Our target was a DUF3887 domain-containing protein from an unclassified Prevotella, and the sequence used may be just one domain of it.

Target sequence: MKHSFVILMFLSAAIFTGCGQKHYAKQLISDFLDKNLNDPNIGSMSYGELDSTIYITDSIIQVMHQQADTMKAFRPKIQYNAKDKLAEKLLFMTVKFKQDNEKHTYTFYFDYGLQEILAFKRN

The binder was an antibody Fv, which started as: VH: EVQLVESGGGLVQPGGSLRLSCAASGFTLKKAGIHWVRQAPGKGLEWVAYILVDIDFEYYADSVKGRFTISADTSKNTAYLQMNSLRAEDTAVYYCARSLVYRRRDGSSSEVIDYWGQGTLVTVSS VL: DIQMTQSPSSLSASVGDRVTITCRASQSISSSLAWYQQKPGKAPKLLIYSASTLYSGVPSRFSGSRSGTDFTLTISSLQPEDFATYYCQQSYAFPFTFGQGTKVEIK

The site centred on a loop from I54 to T57 and the helix after it, including D58, S59, I60, Q62, V63 and Q67. It also took in a second loop, L86 to E88, and the strand residues T53, Y109 and K121. Target residues carry no prefix here, while H: and L: mark the binder's heavy and light chains, each numbered sequentially rather than by an antibody scheme.

Every structure and every verdict on binding came from computation, with nothing measured in an experiment. A script chose the mutations, and each candidate was built from and compared with the best design so far, which we call the reference.

We began with L:S32N in CDR-L1, which was superior by the score. Neither serine nor asparagine made steady contact with the target, so the contacts did not explain the gain. This candidate became the reference.

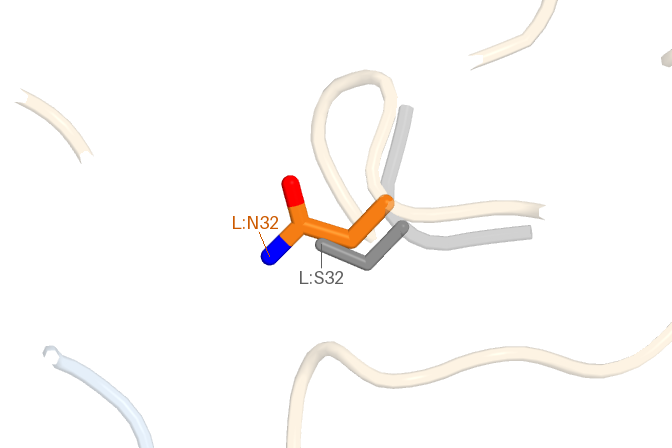
L:S32N, with the old side chain in gray and the new one in orange; target residues, blue in these close-ups, are too distant to be drawn here. Each close-up shows one of several predicted models, with close polar atoms joined by dashes; some don't hold up in repeat predictions, and the text doesn't count them.

H:G107P, in CDR-H3, left the score about level. Glycine had grazed L86, whereas proline grazed D58. Elsewhere, H:V101 came off T57, H:R103 lost its hydrogen bond to the I54 backbone, and H:S109 lost its backbone bond to D58. Proline restricts a backbone and may have shifted the loop, but why these losses cost so little was unclear. The reference stayed.

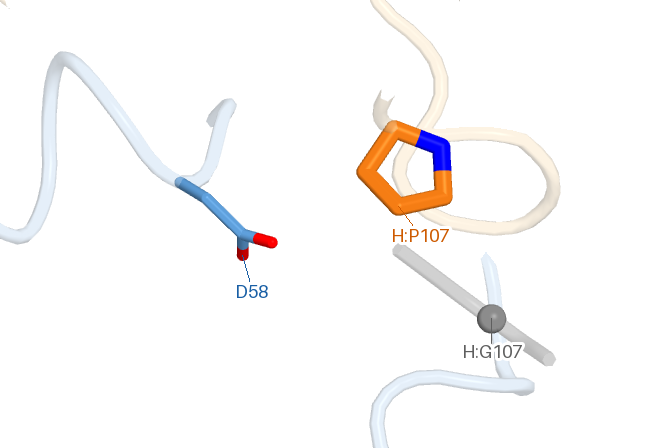
H:G107P near D58, with the old binder laid onto the new pose.

In the same loop, H:S109F gave a poorer predicted binder. Serine had rested against T57 and hydrogen-bonded to both the side chain and the backbone of D58. Phenylalanine kept only a backbone-to-backbone bond there and lay against Y55, A87 and E88. Meanwhile H:L52 and H:D54 lost contact with Y55, and H:R103 lost its bond to I54. The ring, bulky and without a hydroxyl, probably disturbed more than its new packing repaid.

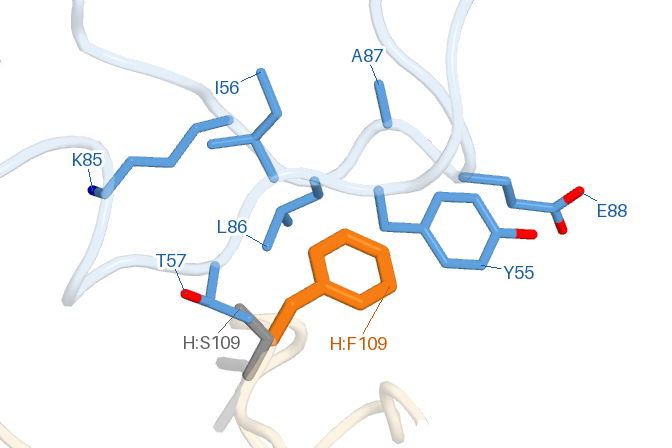
H:S109F with Y55, I56, T57 and the stretch from K85 to E88.

With L:F96L in CDR-L3, predicted binding was essentially unchanged. Phenylalanine had leaned on S59, and the smaller leucine made no lasting contact. However, H:E111 gained hydrogen bonds to T57 and S59, which may have offset the loss. The mutation was not kept.

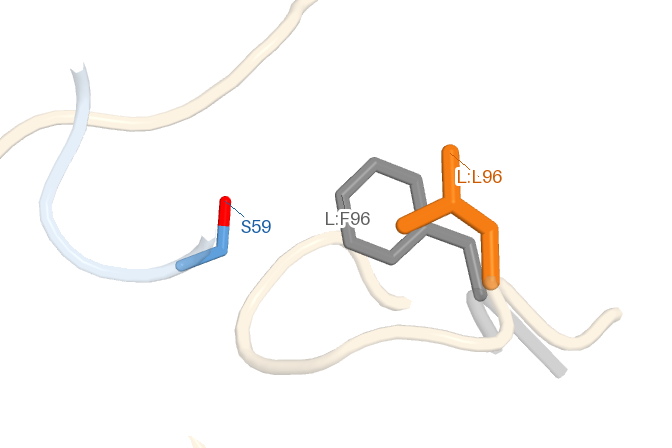
L:F96L beside S59.

The candidate combining H:Y59V, H:R103H and H:E111W was inferior by the score. In CDR-H2, valine touched V63 as tyrosine had. In CDR-H3, H:R103 had lain against E88 and hydrogen-bonded to the backbones of I54 and E88; histidine kept all but the bond to E88. Tryptophan retained the glutamate's contact with T57, reached I60 and bonded to S59, while H:S109 lost its bond to the D58 backbone. New contacts were evidently no guarantee of a gain, though no single mutation could be blamed.

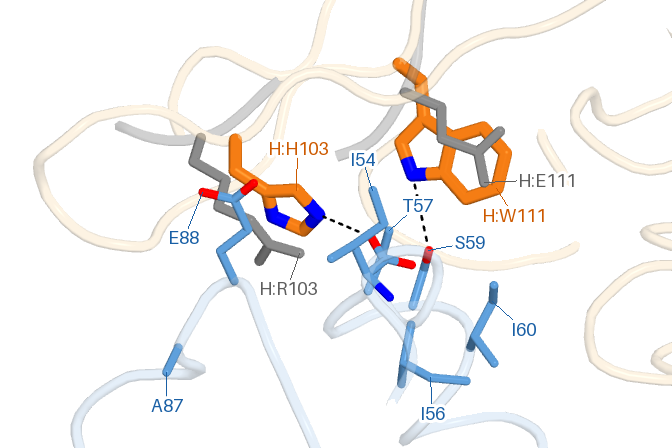
H:R103H and H:E111W with I54, I56, T57, S59, I60, A87 and E88.

H:R103K, on its own, also made a poorer predicted binder. Lysine preserved the positive charge and the packing against E88, but neither backbone hydrogen bond. Arginine ends in a broad, flat guanidinium group that can donate to several carbonyls at once, so the result suggested that this geometry mattered beyond charge alone.

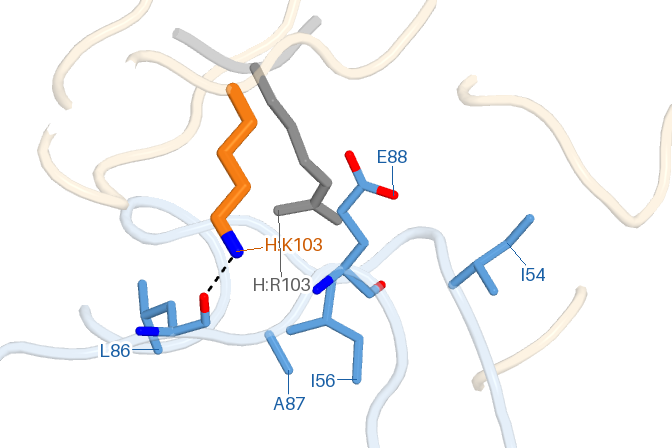
H:R103K with I54, I56, L86, A87 and E88.

Next came H:I55E, H:S109N and L:Y92R, together inferior by the score. In CDR-H2, isoleucine had nestled against T53, I56 and I60. Glutamate lost I60, while bonding to T53 and, through its backbone, to K121. Asparagine kept T57 and a backbone bond to D58, gave up serine's other bonds to that residue, and bonded to the backbones of I54, I56 and E88. In CDR-L3, arginine exchanged the tyrosine's backbone bond to Q62 for a salt bridge with D58.

Around them, H:R103 formed a salt bridge with E88 but lost I54, H:R104 paired with D58, H:S108 met L86, and H:D54 left Y55. Placing a charge beside hydrophobic I56 may have been costly, as may competition between asparagine and H:R103 for the same backbone, but the effects could not be separated.

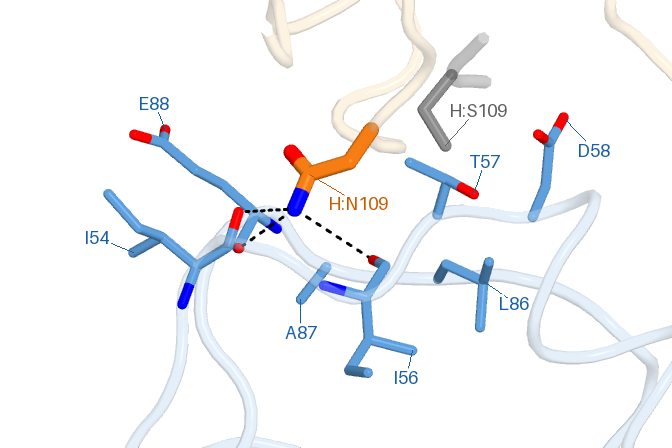
H:S109N with I54, I56, T57, D58 and the loop from L86 to E88.

H:R103Q produced a poorer predicted binder than the reference. Glutamine can donate hydrogen bonds, but it is shorter than arginine and neutral, and it only brushed L86 and A87. It apparently could not span the gap between I54 and E88.

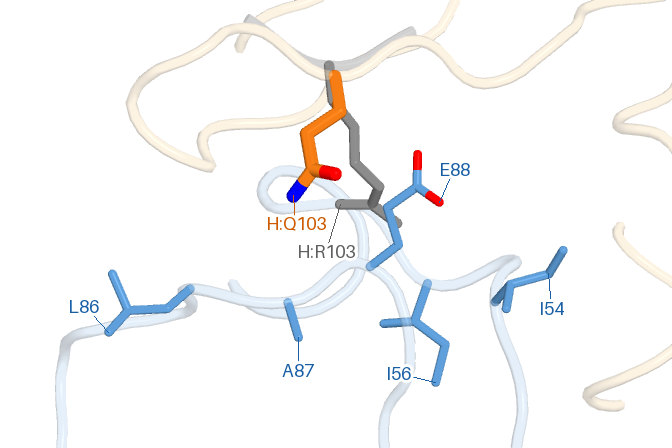
H:R103Q with I54, I56, L86, A87 and E88.

H:R103P was likewise inferior by the score. Proline has no hydrogen-bond donor and made only glancing contact with E88. H:S109 also lost backbone-mediated bonds to D58, suggesting that the disturbance spread along CDR-H3.

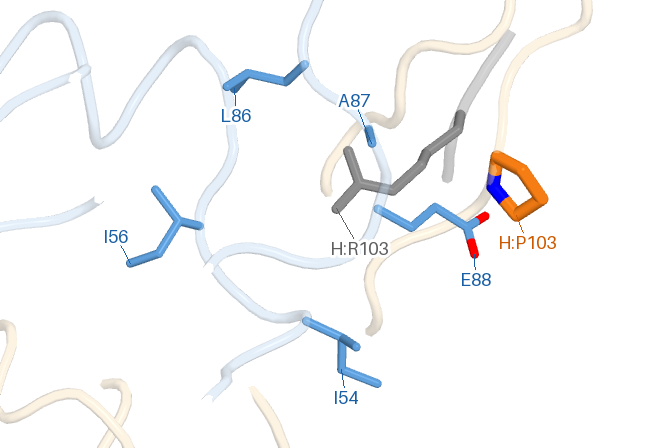
H:R103P with I54, I56, L86, A87 and E88.

Over in CDR-H2, H:F57M yielded a poorer predicted binder. Phenylalanine had covered I60 and V63 on the target helix. Methionine held I60 but left V63, reaching M64 and K121 instead. Both side chains are hydrophobic, so the flat, rigid ring probably fitted this patch better than a flexible chain.

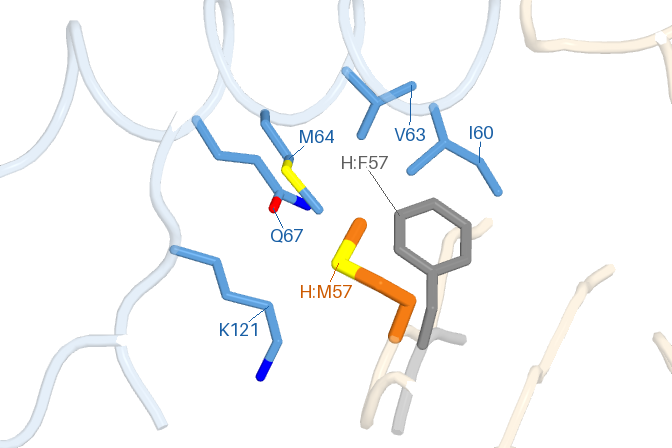
H:F57M with I60, V63, M64, Q67 and K121.

Taken together, H:D54R, H:Y59W and H:R103K were inferior by the score. In CDR-H2, arginine stayed against Y55 but lacked the aspartate's hydrogen bond to T53, and tryptophan added Q67 to the existing contact with V63. Lysine formed a salt bridge with E88 this time, yet again made no bonds to the target backbone. H:K31 also lost Y55, and H:S109 lost backbone-mediated bonds to D58. Since H:R103K had been unfavorable alone, it was a plausible contributor, leaving the other mutations' effects uncertain.

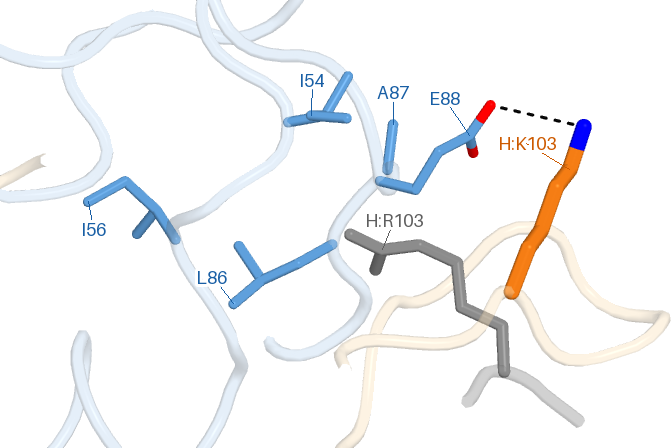
H:R103K, one of this candidate's mutations, with I54, I56, L86, A87 and E88.

H:D54I gave a better predicted binder. Aspartate had bonded to T53 and sat against Y55, and isoleucine kept only the contact with Y55. A carboxylate is costly to strip of water, so a branched hydrocarbon probably suited the aromatic ring well enough to outweigh the lost bond. This became the reference, carrying L:S32N with it.

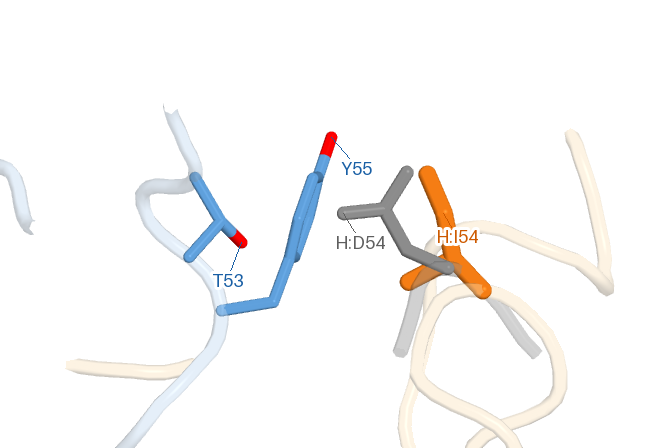
H:D54I beside T53 and Y55.

Against that reference, H:K31V with L:S91H and L:F96S was inferior by the score. In CDR-H1, valine touched Y55 as lysine had, and in CDR-L3, histidine skimmed S59 much like the serine before it. L:S96 lost the phenylalanine's contact with S59, and L:F94 slipped off I60. Leucine at L:96 had lost S59 without penalty, so that loss alone seemed an insufficient explanation. Thinner hydrophobic cover on the helix may have contributed, but no mutation was isolated.

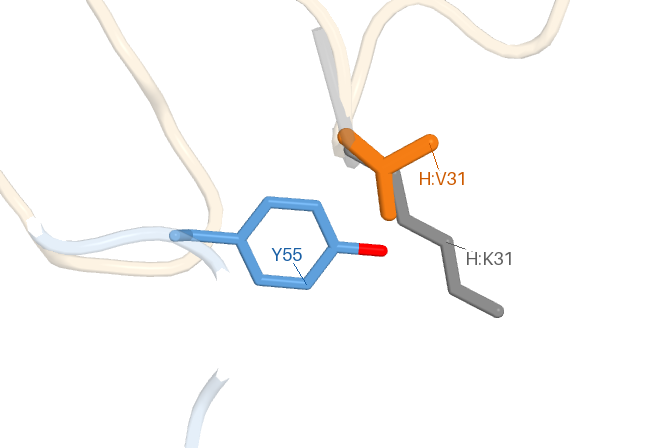
H:K31V beside Y55.

The CDR-L3 mutations L:S91D, L:Y92K and L:A93S together made a better predicted binder. Aspartate gave up serine's faint contact with S59. Lysine lost the tyrosine's backbone bond to Q62 and only brushed S59 and Q62. L:S93, in contrast, hydrogen-bonded to Q62, where alanine had merely skirted that residue and S59. Elsewhere, H:R103 lost its bond to the E88 backbone and H:E111 left T57. The new hydroxyl may have suited the glutamine amide, but the credit belonged to the group, and all three were kept.

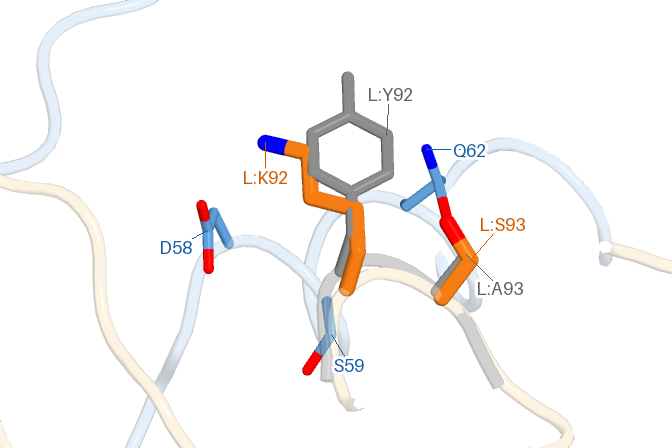
L:Y92K and L:A93S with D58, S59 and Q62.

That candidate was the best overall, carrying L:S32N, H:D54I, L:S91D, L:Y92K and L:A93S. It was a far better predicted binder than the starting design, and its interface was modelled with confidence.

Final sequence: VH: EVQLVESGGGLVQPGGSLRLSCAASGFTLKKAGIHWVRQAPGKGLEWVAYILVIIDFEYYADSVKGRFTISADTSKNTAYLQMNSLRAEDTAVYYCARSLVYRRRDGSSSEVIDYWGQGTLVTVSS VL: DIQMTQSPSSLSASVGDRVTITCRASQSISSNLAWYQQKPGKAPKLLIYSASTLYSGVPSRFSGSRSGTDFTLTISSLQPEDFATYYCQQDKSFPFTFGQGTKVEIK

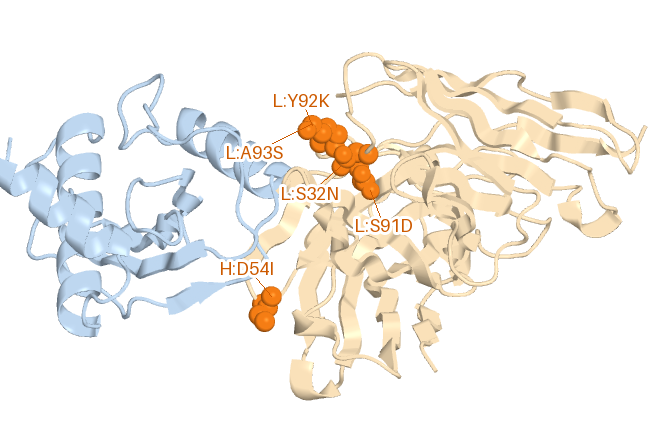
The whole final complex, with the target in pale blue, the binder in pale orange and the side chains that differ from the start as orange spheres.

So what did this target want? The predictions favored hydrophobic packing from CDR-H2, with H:I54 against Y55, H:I55 against I56 and I60, and an aromatic H:F57 over I60 and V63. Around these, H:K31 met Y55, H:Y59 met V63, and the acidic H:D56 formed a salt bridge with K121.

In CDR-H3, they favored arginine at H:103, which ended up against E88 and bonded to the backbones of I54 and I56. They also favored a small residue at H:109, where serine joined H:V101 on T57. The light chain covered the helix with L:F94 on S59 and V63, L:F96 on S59, where leucine was tolerated, and a small polar L:S93 at Q62.

The predictions argued against replacing H:R103, even with lysine, putting bulk at H:109, or trading the H:F57 ring for a flexible chain. Nor did they reward polar contacts for their own sake: candidates with new salt bridges fell behind, while giving up a hydrogen bond for a nonpolar side chain beside Y55 improved predicted binding.